# Changing a nanobody against an Aquabacterium Ig-like protein

A tryptophan, flanked by a proline and a valine, marks a site of strands and loops on the target, an Ig-like domain-containing protein from an unclassified Aquabacterium. The binder was a 118-residue nanobody. All structures and outcomes here are a model's predictions, unverified by measurement.

Target sequence: MSDILFWHNSEVLHVIPPDEDNQAARITFSAAAVERAGMPGFLKPVELVLVQARLTGPVSSCMGSISEGSCRVGSGMVRQLTLPWVSDGAVQLTLQFHNGSTLLIEAASAHCVPGPDTRFIESYAC

Starting nanobody: QVQLVQSGGGLVQAGGSLRLSCAASVRISDIVFMGWYRQAPGKQRELVADIFRGDVTRYADSGKGRFTISRDNAKNTVYLQMNRLKPEDTAVYYCHALLLTPPPRRAWGQGTQVTVSS

Co-folded model of the target and the binder:
Amino acid sequence: MSDILFWHNSEVLHVIPPDEDNQAARITFSAAAVERAGMPGFLKPVELVLVQARLTGPVSSCMGSISEGSCRVGSGMVRQLTLPWVSDGAVQLTLQFHNGSTLLIEAASAHCVPGPDTRFIESYAC
Amino acid sequence: QVQLVQSGGGLVQAGGSLRLSCAASVRISDIVFMGWYRQAPGKQRELVADIFRGDVTRYADSGKGRFTISRDNAKNTVYLQMNRLKPEDTAVYYCHALLLTPPPRRAWGQGTQVTVSS
């Protein structure tokens, strides 16, 4: 059963930039907005990993609710992610946050694969 | 069917070292990344280390500076060298891989116990 991740209204806990020993950036979602077999909800937690990444923007301020996202893989637009997701080529990701911050990430590849403890929470179950 | 076969592990005194191995039944080139999670009693699985294509690595803070992940493509095997082990490293260690299948799929090893006594 596949989950479809949408950028809009996904909640980002923090963006972890690459460092000298690790060339993979991470976007940690505290709640990723998804649709599972037509059912809207959230996955908590889930991580988008961007390999050999270069980040442009105020990384420490890139948190909270995403207002808009766009993702290019090669020359093609990727409007949503079918999880588990692996890019078929280089990635250019732009995220706009409701707090006004904008983040651009350029990476050689990316993937988004729910972890063993990731849970699906239906939106109407509150 | 892809299998990840783990070896290594066991009982060691604090300050000691262990090397864990994980052999894949498919070529490493058909694997997006491999790595290790661990699970202590009563806790959720947590990332330990991953190795991606191009030998790009990622380490959790708990083992950073003490653990080294590496791979040998000729043997389809990934290694986790764990140095200066502490009792809090005691856990079941699980190899994992993300397979390049349609759709991409995560596979897990059988788990190996690491016990660090003081």
């Amino acid at each position: 059963m596949s989950d479809i991740l949408f950028w809009h209204n996904s909640e980002v806990l923090h963006v972890i930039p690459p460092d000298e020993d690790n060339q993979a950036a991470r976007i940690t979602f505290s709640a990723a907005a998804v649709e599972r077999a037509g059912m809207p909800g959230f996955l908590k937690p889930v991580e988008l990993v961007l390999v050999q990444a270069r980040l442009t923007g105020p990384v420490s301020s890139c948190m909270g609710s995403i207002s808009e996202g766009s993702c290019r893989v090669g020359s093609g637009m990727v409007r949503q992610l079918t999880l588990p997701w692996v890019s078929d080529g280089a990635v250019q990701l732009t995220l706009q946050f409701h707090n006004g911050s904008t983040l651009l990430i350029e990476a050689a590849s990316a993937h988004c694969v729910p972890g063993p403890d990731t849970r699906f929470i239906e939106s109407y179950a509150c | 069917q892809v299998q990840l076969v783990q070896s290594g592990g066991g009982l060691v005194q604090a300050g000691g070292s262990l090397r864990l191995s994980c052999a894949a039944s498919v070529r490493i080139s058909d694997i997006v990344f491999m790595g290790w999670y661990r699970q202590a009693p009563g806790k959720q699985r947590e990332l330990v280390a991953d190795i991606f294509r191009g030998d790009v690595t990622r380490y959790a803070d708990s083992g950073k500076g003490r653990f080294t992940i590496s791979r040998d493509n000729a043997k389809n095997t990934v290694y986790l060298q764990m140095n200066r082990l502490k009792p809090e490293d005691t856990a079941v260690y699980y190899c994992h891989a993300l397979l390049l299948t349609p759709p991409p799929r995560r596979a897990w090893g059988q788990g190996t116990q690491v016990t660090v006594s003081s």

Numbering runs sequentially along each chain, without an antibody scheme. Each candidate was made from, and compared with, the best design so far, called the parent.

## Candidate 1: Arg53Ile

The Arg53Ile variant was predicted to bind less tightly than the parent. This CDR2 change traded a positive charge for a branched hydrocarbon. Neither design docked convincingly, so no contact could explain the drop.

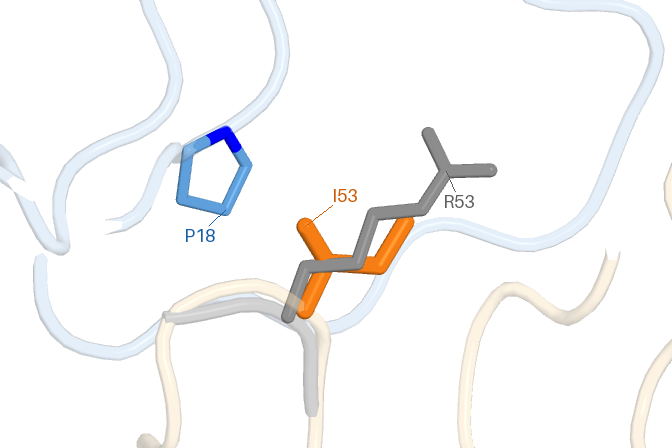
Arg53Ile near target Pro18, with the old side chain gray, the new one orange and target residues blue. In every panel, a dashed line is a polar contact in that particular model; some don't hold up in repeat predictions, and the text doesn't count them.

## Candidate 2: Gly54Tyr

With Gly54Tyr in place, the binder appeared to underperform the parent in the model. An aromatic ring replaced the most flexible residue of CDR2, and the binding position remained uncertain.

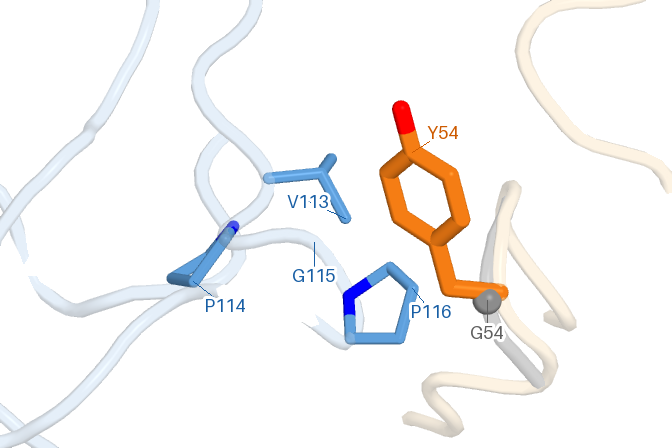
Gly54Tyr with target Val113, Pro114, Gly115 and Pro116.

## Candidate 3: Phe33Arg

The Phe33Arg variant was expected to bind less strongly. Exchanging a hydrophobic ring in CDR1 for a long, charged side chain still gave no dependable complex to interpret.

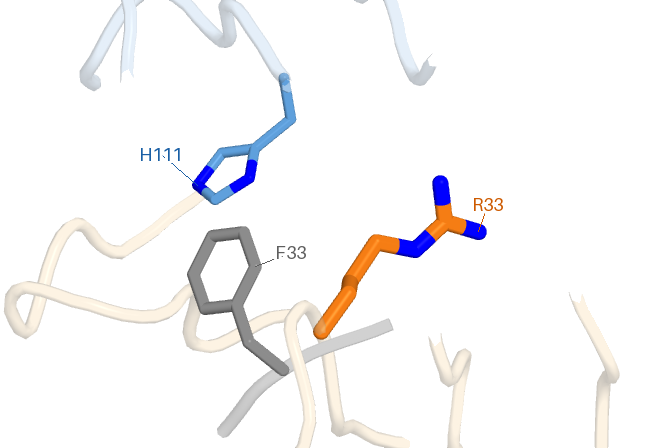
Phe33Arg beside target His111.

## Candidate 4: Arg106His

Predicted affinity after Arg106His stood below the parent's. Histidine shortened this CDR3 side chain and removed most of its charge, but the docking was too uncertain to say which mattered.

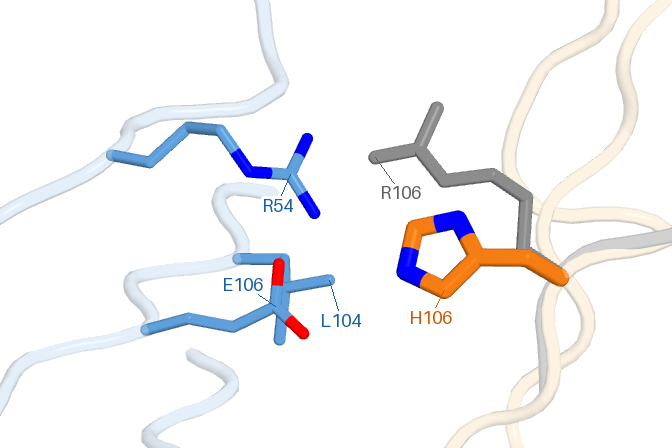
Arg106His with target Arg54, Leu104 and Glu106.

## Candidate 5: Pro104Asn

Computed binding strength for Pro104Asn seemed lower than for the parent. Losing a proline may have loosened CDR3, though there were no reliable contacts to support that. The starting design remained the parent.

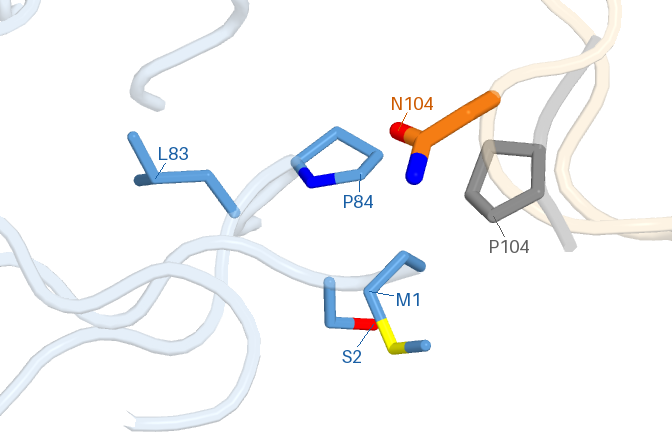
Pro104Asn with target Met1, Ser2, Leu83 and Pro84.

## Candidate 6: Phe33Ile

The Phe33Ile variant was predicted to bind far more tightly than the parent. A credible complex appeared for the first time, with Ile33 of CDR1 resting against target Val113. Since phenylalanine and arginine had both failed to produce one, this spot probably suited a compact hydrophobic side chain. The change was carried forward.

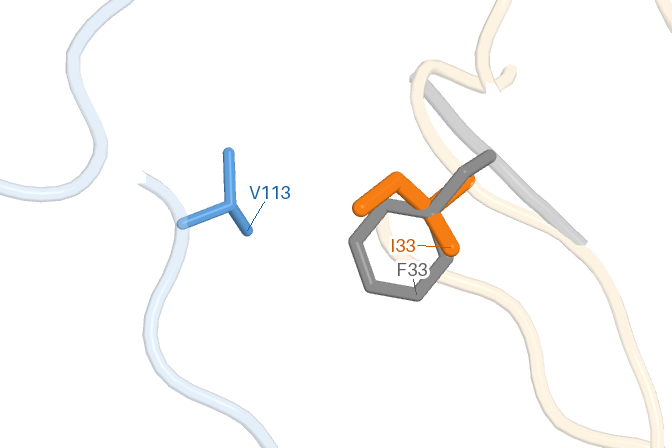
Phe33Ile beside target Val113.

## Candidate 7: Gly54Tyr

With Gly54Tyr added to the Ile33 parent, the modelled binder fell far behind. Gly54 had made no consistent contact with the target, yet tyrosine left the binder without a trustworthy pose. Glycine may have allowed a backbone turn or a close approach that a bulky residue could not.

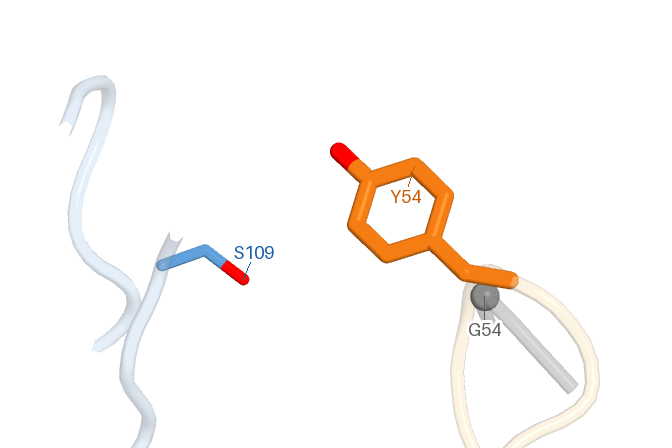
Gly54Tyr placed on the parent's pose, near target Ser109.

## Candidate 8: Arg53Ile

The Arg53Ile variant was expected to bind much less strongly than this parent. Arg53 had no lasting target partner, so the contacts did not explain why the docking became unreliable. A β-branched residue next to Gly54 may have strained the CDR2 turn.

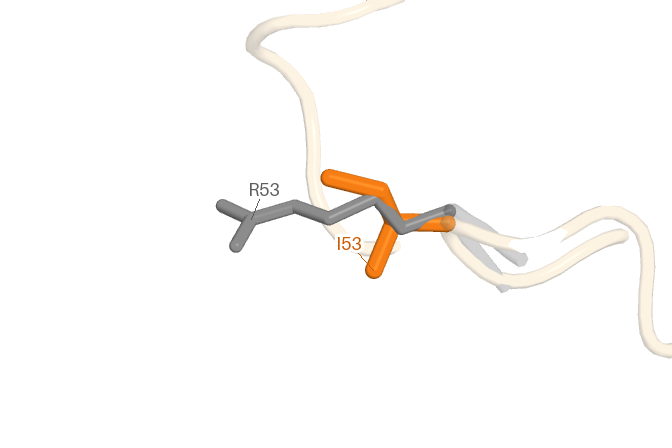
Arg53Ile placed on the parent's pose, with no target residue close enough to draw.

## Candidate 9: Phe52Gln

Predicted affinity after Phe52Gln stood above the parent's. In CDR2, Phe52 had lain against target Val86 and His111, whereas Gln52 hydrogen-bonded to His111. Its neighbours adjusted too: binder Arg53 now leaned on Val86, and binder Val56 moved from target Val51 to Ala24 and Val49.

The slimmer amide probably gave the histidine a polar partner while letting the loop settle against the strands. This candidate became the parent.

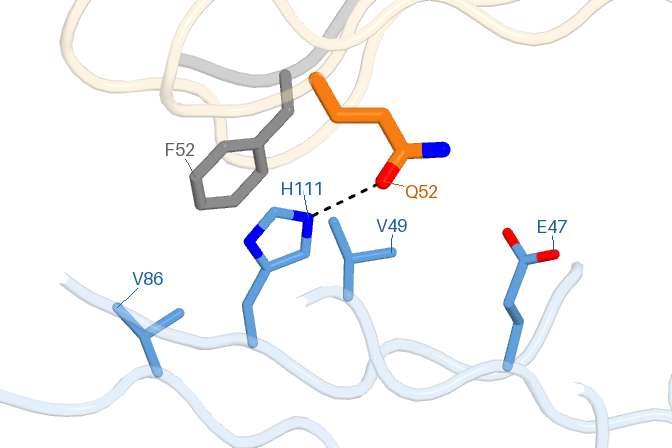
Phe52Gln with target Glu47, Val49, Val86 and His111.

## Candidate 10: Gly54Tyr

Computed binding strength for Gly54Tyr on the Gln52 parent was far lower. Gly54 had only grazed target Val51, and with tyrosine the model again could not place the binder securely. The same result in three backgrounds suggested a need for small size or backbone freedom here.

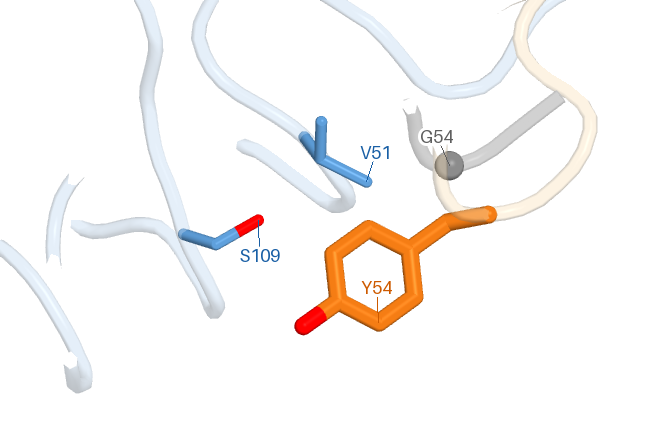
Gly54Tyr with target Val51 and Ser109.

## Candidate 11: Thr57Val+Leu100Met

The Thr57Val+Leu100Met variant was predicted to bind more tightly than the parent. Thr57 in CDR2 had made backbone hydrogen bonds to target Asn22 and Arg26, plus a side-chain bond to Asn22. Val57, lacking the hydroxyl, kept only the backbone bond to Asn22.

In CDR3, Met100 covered target Pro84 and Val86, as leucine had. The contacts offered no clear reason for the gain, and this candidate alone could not assign it to either change. Both were kept.

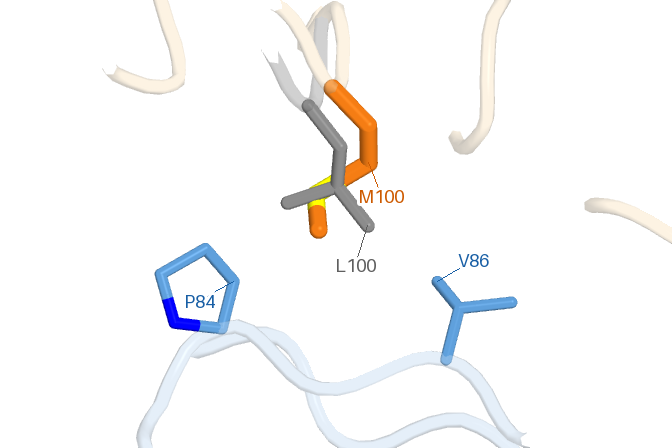
Leu100Met with target Pro84 and Val86.

## Candidate 12: Leu98Met

With Leu98Met in place, the binder appeared to outbind the parent in the model. This CDR3 position touched target Pro84 and Val113 both before and after. With the partners unchanged, a plausible inference was that flexible, unbranched methionine fitted the nonpolar surface more closely. Met98 joined the parent.

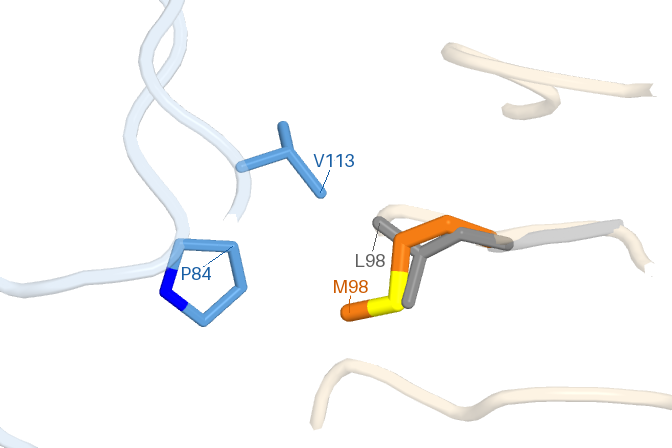
Leu98Met with target Pro84 and Val113.

## Candidate 13: Val57Thr

The Val57Thr variant was expected to bind about as strongly as the parent. Threonine kept the backbone bond to target Asn22 and restored the side-chain bond, perhaps merely replacing one that water could supply. The tie suggested that Leu100Met had provided the gain in candidate 11, although the background now included Met98. Val57 stayed.

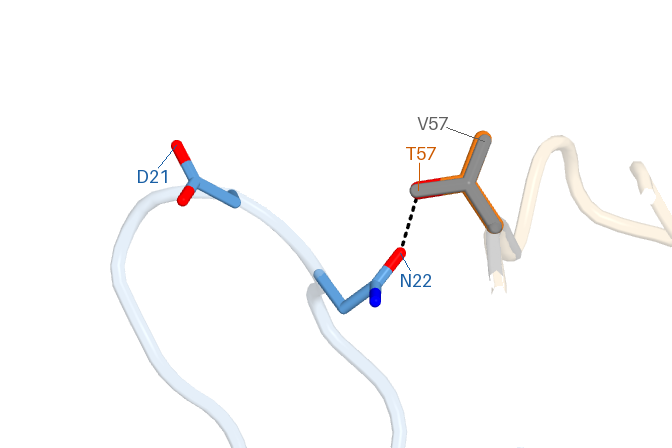
Val57Thr with target Asp21 and Asn22.

## Candidate 14: Arg58Gln

Predicted affinity after Arg58Gln stood far below the parent's. Arg58 in CDR2 had formed a salt bridge with target Glu47, and with neutral glutamine no convincing complex remained. The charge pair probably helped to fix the binder's orientation.

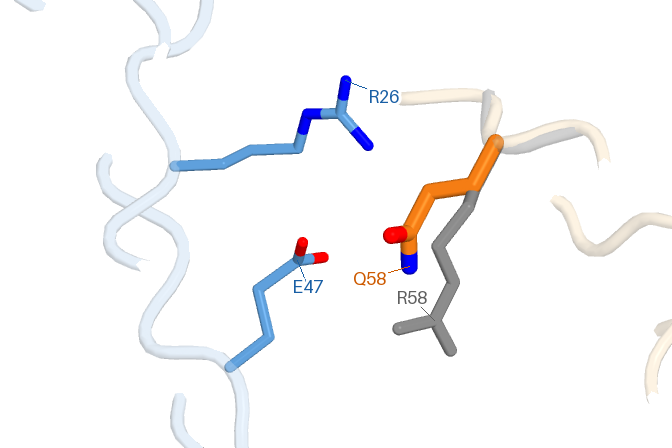
Arg58Gln placed on the parent's pose, with target Arg26 and Glu47.

## Candidate 15: Val32Leu

Computed binding strength for Val32Leu seemed level with the parent's. Both CDR1 side chains sat against target Val86, His111 and Val113, although binder Arg53 lost its contact with Val86 in the variant. The patch apparently accepted an extra carbon without rewarding it, and Val32 was retained.

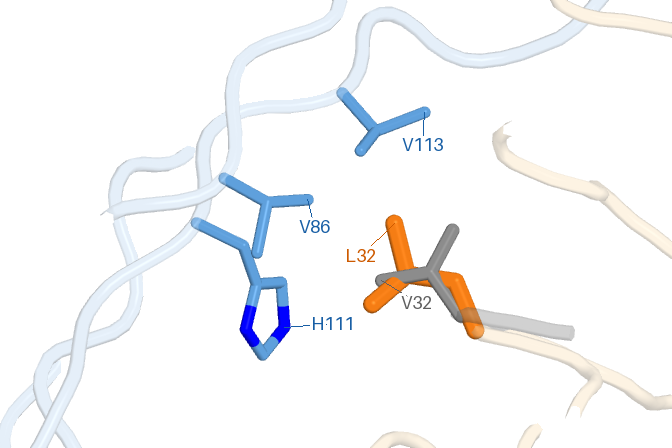
Val32Leu with target Val86, His111 and Val113.

## Candidate 16: Val56Pro

The Val56Pro variant was predicted to bind less tightly than the parent. Val56 in CDR2 had touched target Ala24 and Val49, while proline kept Ala24 but exchanged Val49 for Val51. Binder Val57 gained a backbone hydrogen bond to target Arg26, which evidently did not compensate. The rigid ring may have pulled the loop away from a better fit on Val49.

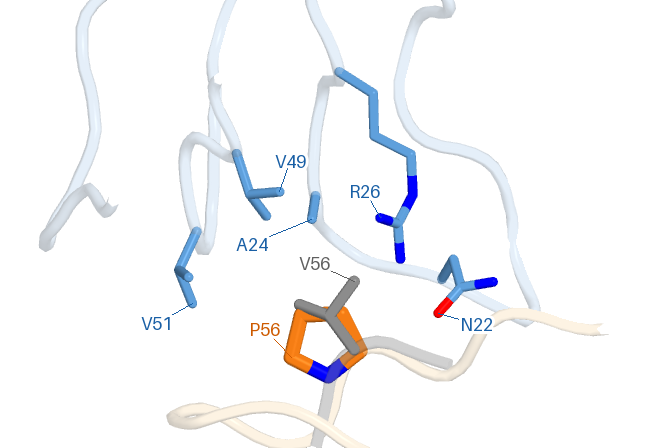
Val56Pro with target Asn22, Ala24, Arg26, Val49 and Val51.

## Candidate 17: Arg106Lys

With Arg106Lys in place, the modelled binder underperformed the parent. Arg106 in CDR3 had hydrogen-bonded to the backbone of target Pro114 and Gly115 and lain against Pro116. Lysine held none of these steadily, and binder Met98 lost touch with target Pro84.

Charge alone therefore seemed insufficient. Arginine's flat guanidinium group, with its several donors, probably suited this loop in a way that neither lysine nor the earlier histidine could.

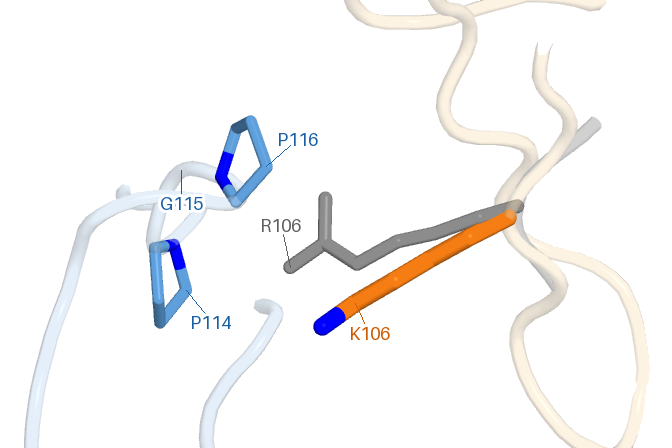
Arg106Lys with target Pro114, Gly115 and Pro116.

## What this target wants from a binder

The best design was candidate 12, carrying Phe33Ile+Phe52Gln+Thr57Val+Leu98Met+Leu100Met. It was predicted to bind far better than the start, with a confidently modelled interface.

Final nanobody: QVQLVQSGGGLVQAGGSLRLSCAASVRISDIVIMGWYRQAPGKQRELVADIQRGDVVRYADSGKGRFTISRDNAKNTVYLQMNRLKPEDTAVYYCHAMLMTPPPRRAWGQGTQVTVSS

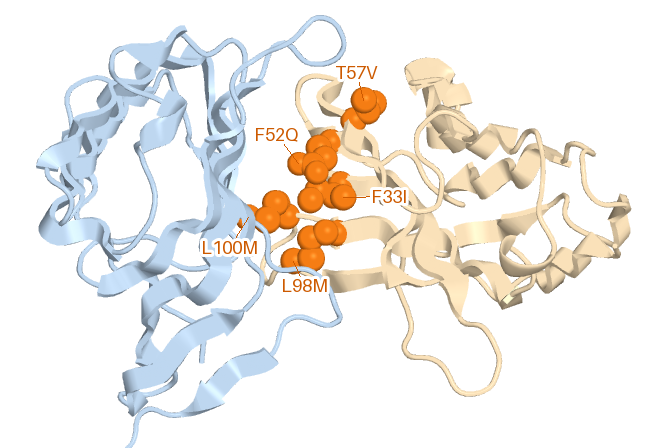
The final complex, with the target pale blue, the binder pale orange and side chains that differ from the start as orange spheres.

The predictions favored aliphatic cover for target Pro84, Val86 and Val113: a compact isoleucine at binder position 33, valine or leucine at 32, and methionine at 98 and probably 100. Binder Pro104 also rested on Pro84, while Val56 covered target Ala24 and Val49.

Around that patch, they favored specific polar partners: binder Gln52 for target His111, Arg58 for Glu47, and Arg106 for the backbone of Pro114 and Gly115. Binder Arg53 ended up bonded to the backbone of target Ser87, and position 57 reached Asn22 through a backbone bond with either valine or threonine. Binder Tyr37, His96 and Trp108 gathered on target Pro116, and framework Arg45 paired with Asp117, though none of those four was varied.

The predictions argued against phenylalanine or arginine at binder position 33, phenylalanine at 52, isoleucine at 53, tyrosine at 54, proline at 56 and, less securely, asparagine at 104. They also favored keeping arginine at 58 and 106, where even glutamine and lysine, respectively, were poor substitutes.